The target is a bacterial BolA family transcriptional regulator.

Target sequence: MVVTGSQQTIEEQIKEAIETSVADSTVEVGGDGRHFEIQVISPVFEGKRTLEKQRIVYAALNDLMAGSDAPVHAIARLDTLVPE

Starting nanobody, numbered sequentially along the chain: AVQLQASGGGFVQPGGSLRLSCAASGFTSNNYIMGWFRQAPGKEREFVSAIIWSFGKTYYADSVKGRFTISRDNSKNTVYLQMNSLRAEDTATYYCAAIPLTSAGGDDEDDYPYWGQGTQVTVSS

Predicted starting complex, target first:
Amino acid sequence: MVVTGSQQTIEEQIKEAIETSVADSTVEVGGDGRHFEIQVISPVFEGKRTLEKQRIVYAALNDLMAGSDAPVHAIARLDTLVPE
Amino acid sequence: AVQLQASGGGFVQPGGSLRLSCAASGFTSNNYIMGWFRQAPGKEREFVSAIIWSFGKTYYADSVKGRFTISRDNSKNTVYLQMNSLRAEDTATYYCAAIPLTSAGGDDEDDYPYWGQGTQVTVSS
Repeated sequence: MVVTGSQQTIEEQIKEAIETSVADSTVEVGGDGRHFEIQVISPVFEGKRTLEKQRIVYAALNDLMAGSDAPVHAIARLDTLVPE
Repeated sequence: AVQLQASGGGFVQPGGSLRLSCAASGFTSNNYIMGWFRQAPGKEREFVSAIIWSFGKTYYADSVKGRFTISRDNSKNTVYLQMNSLRAEDTATYYCAAIPLTSAGGDDEDDYPYWGQGTQVTVSS
């Protein structure tokens, strides 16, 4: 179901933020509602080491982390994968 | 501007432990990666460990995994490097560094715009 012109879940906000910033990405967001689990598949990760790959994703989420009211405070798992 | 002050170095026998500190000031947000690098005489600086401040996510070079632990204390704006099971090859000047989360990189010294002064760690019998 696509929600247009209304509120997004935090998971949908995470997915949209990453898809907007990370070229050719496929993004899955899950977890238990308190700790998010994120998988990102994109060719931009090719040839990069773990910190740089994960930084690309964390940078895309920067606005969701800003301030004491930020909706994203914890990422329990972040997988950054190159397409097959 | 971010200012970084590294401390806690010293002399220790192999198998010993030290805890380094990196006190930071001038943060305009909590969106920095704080990193530790080291440089032995005649060698290039190498990555040791990093933490993403806002998320507490940690990273380690393979040579130190299982022996070193990076952590933070928000109340003191300080990052720590707990170094256990120290070996002679850990002897180096240790530097802390910082890079904004939104910048590229983080694995290489050339990516970091902000650096503290070094603190010497010597592991010898």

Every complex described here is modeled and every binding outcome is predicted from those models, not measured.

## Candidate 1: positions 57 and 107

Two binder residues change: lysine 57 to proline and aspartate 107 to serine. Lys57 rests against target Tyr58, while Asp107 contacts target Arg49 and hydrogen bonds to the backbone of Glu52, close to its negative side chain.

Predicted affinity increases, and this becomes the baseline. Pro57 keeps the Tyr58 contact and Ser107 lies against Glu52. Relief of charge repulsion may contribute, although binder Asp108 and Asp111 now approach Glu52, and neither replacement is tested alone.

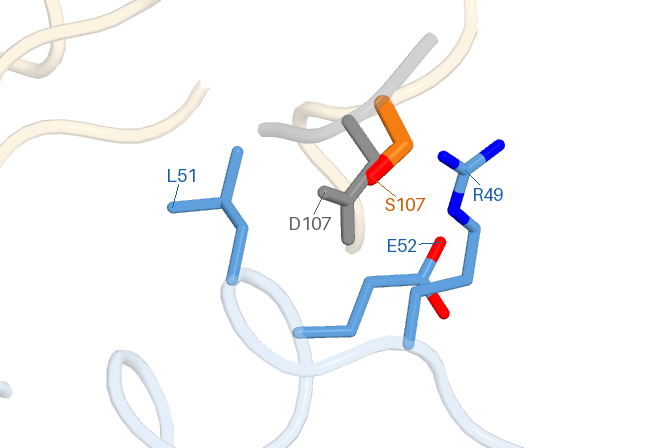
Aspartate 107 (gray) to serine (orange), with target Arg49, Leu51 and Glu52 in blue. Dashes in these pictures mark polar contacts in a single prediction; the text counts only contacts that most of the models share.

## Candidate 2: positions 50 and 59

The replacements are alanine 50 to lysine and tyrosine 59 to arginine. Ala50 grazes target Leu51; Tyr59 lies against target Thr50, Leu51 and Gln54 and hydrogen bonds to the last.

The candidate is predicted to bind far worse. It cannot be placed reliably on the target, perhaps because long, positive side chains suit the nonpolar Leu51 poorly.

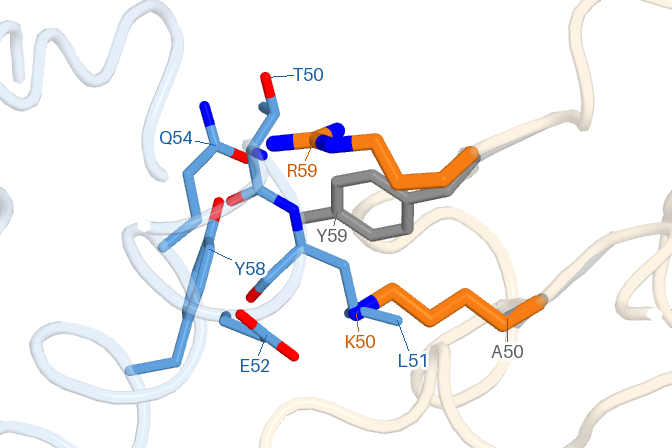
Tyrosine 59 to arginine and alanine 50 to lysine, overlaid on the baseline pose near target Thr50, Leu51 and Gln54.

## Candidate 3: positions 59 and 107

Tyrosine 59 to isoleucine alters the ring beside target Leu51 and Gln54, and serine 107 to glutamate alters the contact with target Glu52.

Predicted affinity decreases sharply, and no dependable complex emerges. Isoleucine cannot supply tyrosine's side-chain hydrogen bond, and glutamate would return a negative charge to the vicinity of Glu52. Either could be responsible.

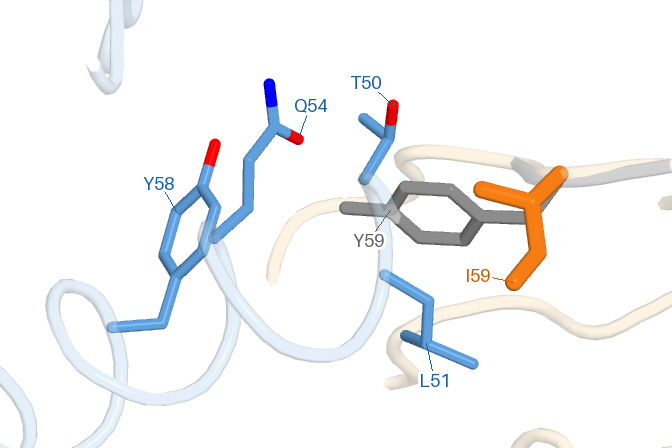
Tyrosine 59 to isoleucine, overlaid on the baseline pose near target Thr50, Leu51 and Gln54.

## Candidate 4: positions 55 and 105

This candidate changes phenylalanine 55 to glutamine and glycine 105 to glutamate. Phe55 sits against target Tyr58 and Met65, and the Gly105 backbone hydrogen bonds to target Arg55.

It is a poorer predicted binder, with an uncertain placement. Polar glutamine probably covers Tyr58 and Met65 less well than an aromatic ring, though the glutamate may share the blame.

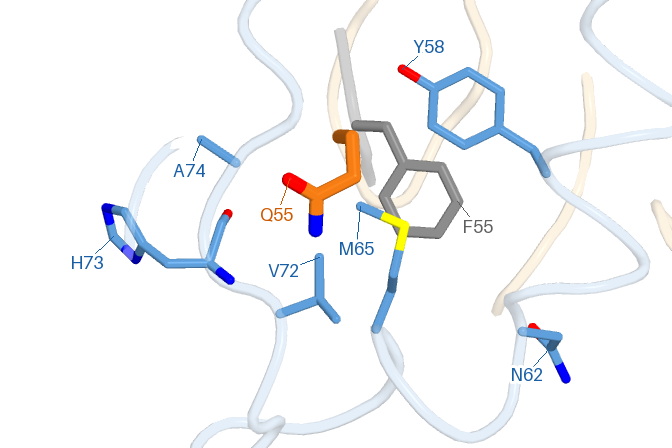
Phenylalanine 55 to glutamine, with target Tyr58, Asn62 and Met65.

## Candidate 5: positions 31 and 105

Asparagine 31 to serine is paired with glycine 105 to serine. In the baseline, Asn31 only brushes target Asn62, while Gly105 makes its backbone bond to target Arg55.

The pair is predicted to be tolerated, with essentially no change, so the baseline stays. Ser31 still brushes Asn62, Ser105 has no lasting target contact, and binder Asp108 and Asp111 no longer sit near target Glu52. Reduced repulsion may offset the lost bond.

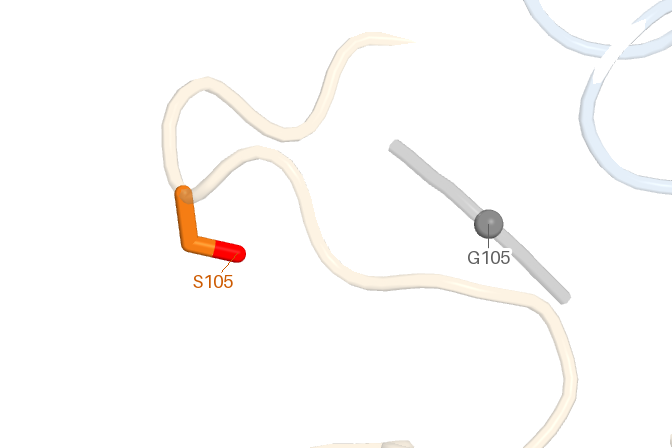
Glycine 105 to serine, with the old binder overlaid on the new pose and no target residue close enough to draw.

## Candidate 6: positions 99 and 105

Glycine 105 to serine returns, now with isoleucine 99 to alanine. Both original residues meet target Arg55, Ile99 lightly and Gly105 through a backbone hydrogen bond.

The combination is predicted to weaken binding greatly, leaving the pose unresolved. Since Ser105 is tolerated in candidate 5, suspicion falls on Ala99 or the pairing. A smaller side chain at 99 may give less support to CDR3, the binder's third binding loop.

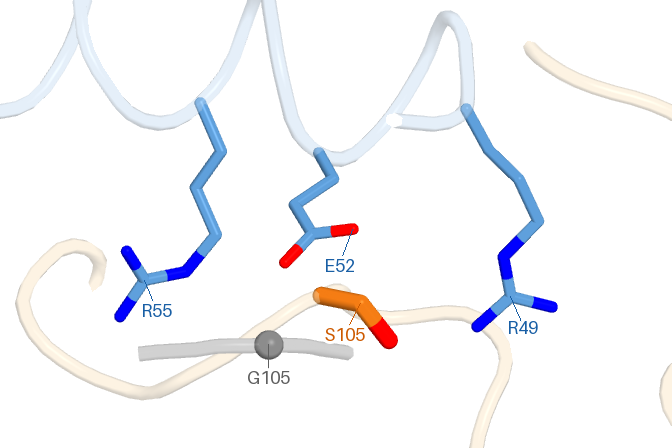
Glycine 105 to serine, with target Arg49, Glu52 and Arg55.

## Candidate 7: positions 33 and 101

Here the replacements are isoleucine 33 to aspartate and leucine 101 to glutamate. Ile33 contacts target Leu51 and Arg55. Leu101 nestles against target Arg55, Tyr58 and Ala59, and its backbone bonds to Arg55.

The result is a far poorer predicted binder with no trustworthy pose. Acids might seem natural partners for arginine, but at these positions they likely sacrifice nonpolar packing and are costly to bury.

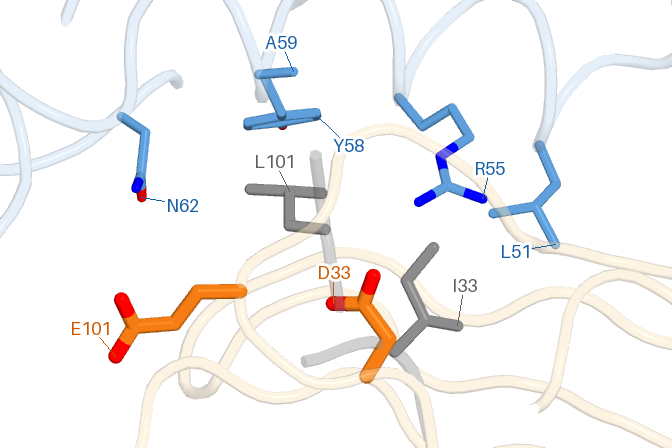
Leucine 101 to glutamate and isoleucine 33 to aspartate, overlaid on the baseline pose near target Leu51, Arg55, Tyr58 and Ala59.

## Candidate 8: positions 103 and 105

Serine 103 to proline and glycine 105 to alanine both affect residues whose backbones hydrogen bond to target Arg55.

Together they are predicted to be severely damaging, and the model settles on no clear arrangement. Both replacements restrict backbone angles, so the loop may no longer curve around the arginine.

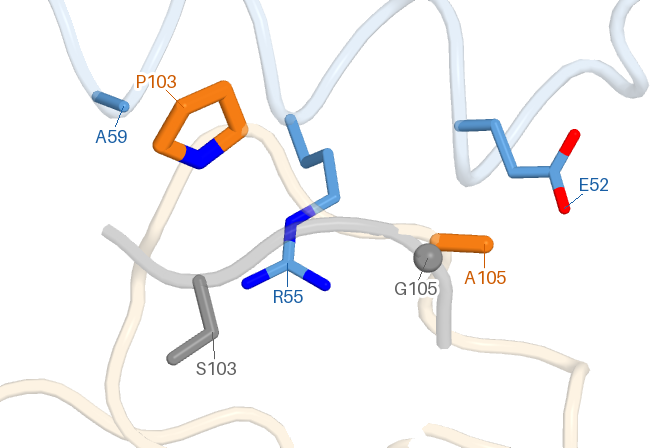
Serine 103 to proline and glycine 105 to alanine, overlaid on the baseline pose near target Glu52, Arg55 and Ala59.

## Candidate 9: positions 100 and 107

Next come proline 100 to glycine and serine 107 to threonine. The Pro100 backbone bonds to target Arg55, and Ser107 touches target Glu52.

Predicted affinity decreases steeply, without a reliable complex to inspect. Exchanging rigid proline for flexible glycine may loosen the loop around Arg55, although threonine's effect is not separated out.

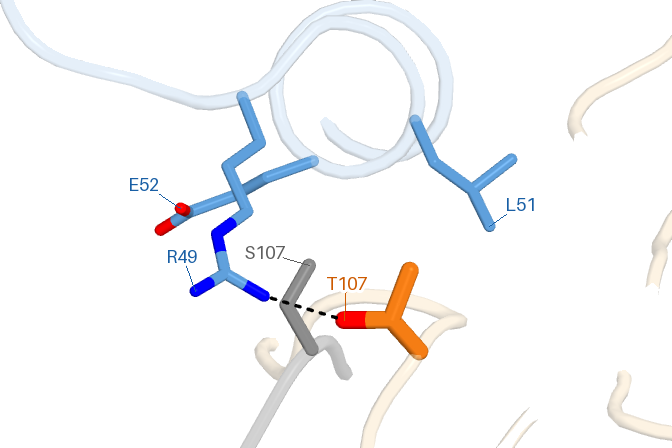
Serine 107 to threonine, with target Arg49, Leu51 and Glu52.

## Candidate 10: positions 52 and 102

The binder changes are isoleucine 52 to valine and threonine 102 to aspartate. Ile52 leans on target Tyr58, while Thr102 skims target Arg55 and Ala59.

This candidate is predicted to bind much worse, and its placement is doubtful. Shorter reach toward Tyr58 or a new charge at the interface edge could matter, but the contacts do not explain so large a loss.

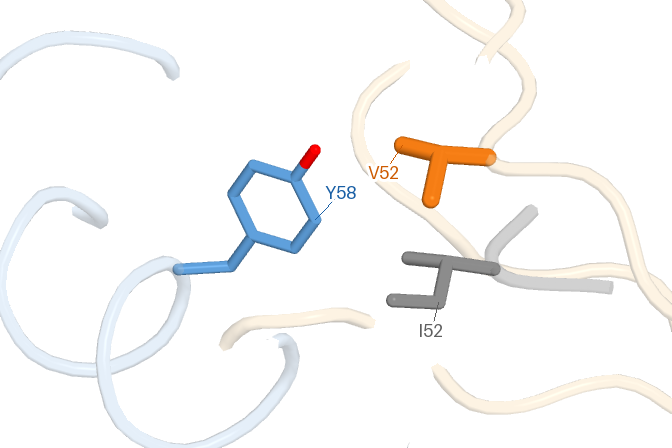
Isoleucine 52 to valine, with target Tyr58.

## Candidate 11: positions 99 and 101

Isoleucine 99 to valine accompanies leucine 101 to threonine. Ile99 just reaches target Arg55, whereas Leu101 spans target Arg55, Tyr58 and Ala59.

The pair is predicted to weaken binding substantially and yields no convincing pose. Threonine is shorter and more polar than leucine and probably covers that patch poorly; trimming position 99 may add to the cost.

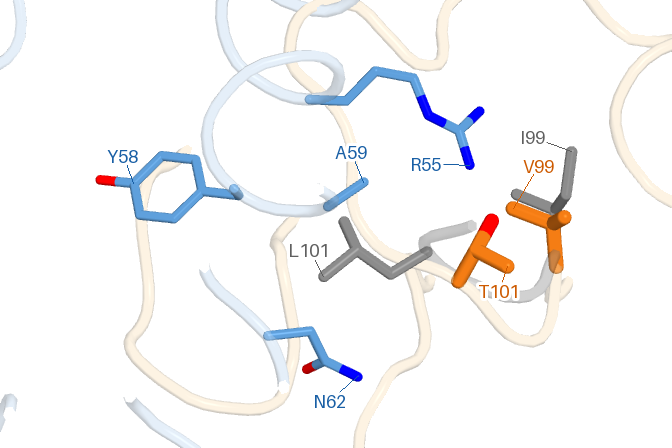
Leucine 101 to threonine and isoleucine 99 to valine, overlaid on the baseline pose near target Arg55, Tyr58 and Ala59.

## Candidate 12: positions 99 and 107

This candidate combines isoleucine 99 to alanine, at the fringe of target Arg55, with serine 107 to threonine, against target Glu52.

It is predicted to bind worse. Ala99 makes no persistent contact, Thr107 hydrogen bonds to target Arg49, and binder Asp108 and Asp111 are no longer near Glu52. The latter changes look helpful, so alanine is the likelier liability, consistent with candidate 6.

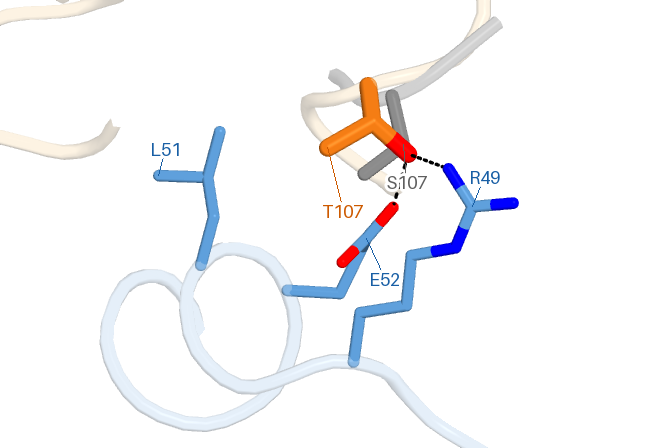
Serine 107 to threonine, shown beside target Arg49, Leu51 and Glu52.

## Candidate 13: positions 59 and 101

The replacements are tyrosine 59 to glutamate and leucine 101 to tyrosine. Tyr59 covers target Thr50, Leu51 and Gln54; Leu101 covers target Arg55, Tyr58 and Ala59.

Predicted affinity decreases greatly, and the binding geometry is uncertain. Glutamate gives up the aromatic surface at 59, and tyrosine may be too bulky at 101.

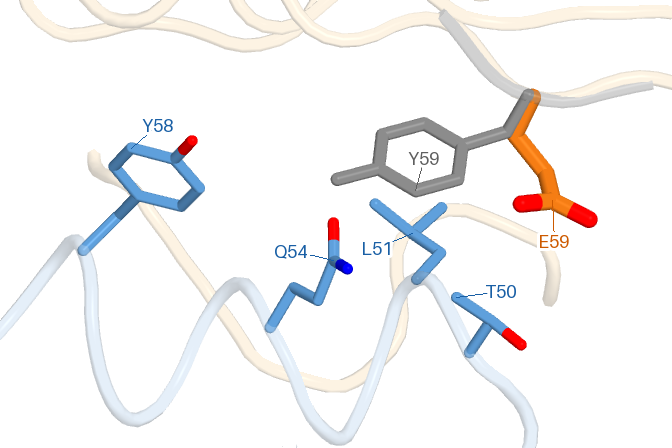
Tyrosine 59 to glutamate, overlaid on the baseline pose near target Thr50, Leu51 and Gln54.

## Candidate 14: positions 58 and 107

In the binder, threonine 58 to lysine is paired with serine 107 to tyrosine. Thr58 has no regular partner on the target, and Ser107 touches target Glu52.

The candidate is predicted to bind far better and becomes the baseline. Tyr107 spreads across target Arg49, Leu51 and Glu52 and hydrogen bonds to the Leu51 backbone. Binder Ile52 also gains contact with Leu51, while Asp108 and Asp111 are no longer close to Glu52. Because Lys58 makes no sustained contact, the large, uncharged ring is the likelier source of the gain, though it is not tested alone.

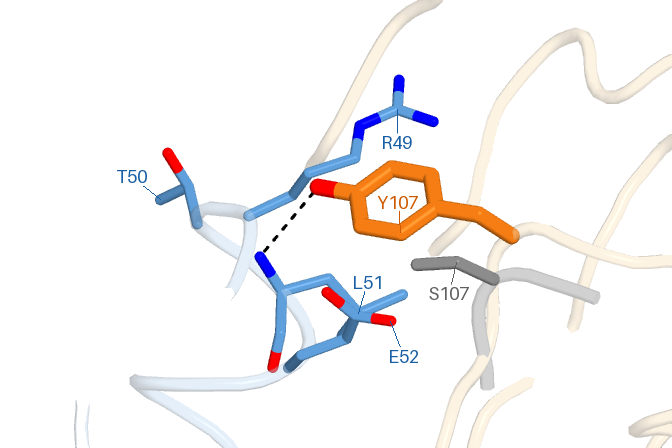
Serine 107 to tyrosine, with target Arg49, Thr50, Leu51 and Glu52.

## Candidate 15: positions 106 and 107

The changes are glycine 106 to aspartate and tyrosine 107 to asparagine. Gly106 lightly meets target Leu51 and Arg55, and Tyr107 covers target Arg49, Leu51 and Glu52.

They are predicted to be highly damaging. The pose shifts, leaving Asp106 without a stable contact and Asn107 only grazing Glu52 and Arg55. Binder Phe47 replaces Ile52 against Leu51, Tyr59 loses target Thr50, and Ala104 loses its backbone bond to Arg55. Losing the ring, the flexible glycine or both plausibly unseats the loop.

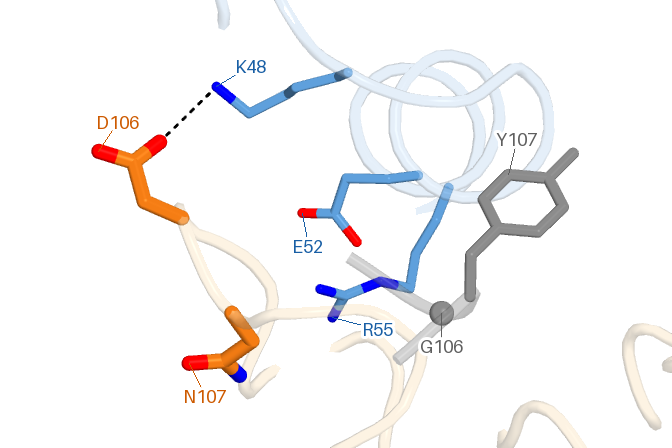
Tyrosine 107 to asparagine and glycine 106 to aspartate, with the old binder overlaid on the new pose near target Lys48, Glu52 and Arg55.

## Candidate 16: positions 106 and 107

The same positions change differently: glycine 106 to glutamate, near target Leu51 and Arg55, and tyrosine 107 to lysine, against target Arg49, Leu51 and Glu52.

This is a much poorer predicted binder, with no well-defined complex. Although the new charges could in principle pair with Arg55 and Glu52, they apparently cannot substitute for the fit of glycine and tyrosine.

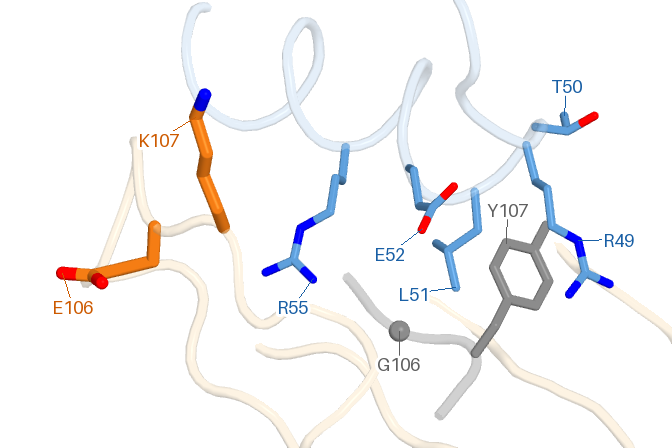
Tyrosine 107 to lysine and glycine 106 to glutamate, overlaid on the baseline pose near target Arg49, Leu51, Glu52 and Arg55.

## Candidate 17: positions 57 and 99

Proline 57 to valine comes with isoleucine 99 to glutamate. Pro57 rests on target Tyr58, and Ile99 makes only glancing contact with target Arg55.

The pair is predicted to strengthen binding and becomes the baseline. Val57 retains the Tyr58 contact and Glu99 forms a salt bridge with Arg55, although binder Ile52 loses contact with target Leu51. Glutamate offers reach and charge that alanine and valine at 99 lack, which probably explains the gain, but Val57 may contribute.

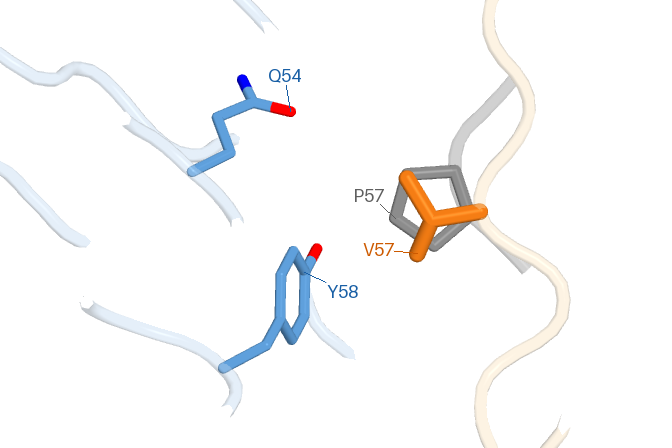
Proline 57 to valine, with target Gln54 and Tyr58.

## The resulting design and what the target favors

Candidate 17 is the best overall and is predicted to bind far better than the starting nanobody, with a confidently modeled interface. It carries lysine 57 to valine, threonine 58 to lysine, isoleucine 99 to glutamate and aspartate 107 to tyrosine.

Final sequence: AVQLQASGGGFVQPGGSLRLSCAASGFTSNNYIMGWFRQAPGKEREFVSAIIWSFGVKYYADSVKGRFTISRDNSKNTVYLQMNSLRAEDTATYYCAAEPLTSAGGYDEDDYPYWGQGTQVTVSS

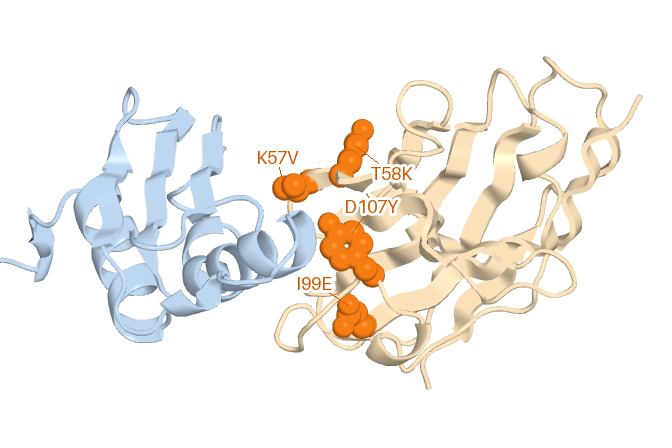
The whole final complex, with the target in pale blue, the binder in pale orange and side chains that differ from the start as orange spheres.

The predictions favor a binder that surrounds target Arg55, with glutamate at 99 for a salt bridge, backbone hydrogen bonds from Pro100, Leu101, Ala104 and Gly105, and nonpolar side chains at Ile33 and Leu101. They also favor aromatic coverage nearby: Tyr107 over target Arg49, Leu51 and Glu52, Tyr59 over target Thr50, Leu51 and Gln54, and Phe55 over target Tyr58 and Met65. Binder Ile52 and position 57 complete the packing around Tyr58, which lysine, proline and valine at 57 all reach.

Because the replacements come in pairs, preferences at single positions remain inferences. The predictions argue against removing those aromatic rings, shrinking position 99, or altering the likely loop shape with glycine at 100, proline at 103 or an acid at 106. Charge appears to need precise placement: an acid is favored at 99, where it reaches Arg55, but disfavored at the packing positions 33, 59 and 101, and at 107 beside target Glu52.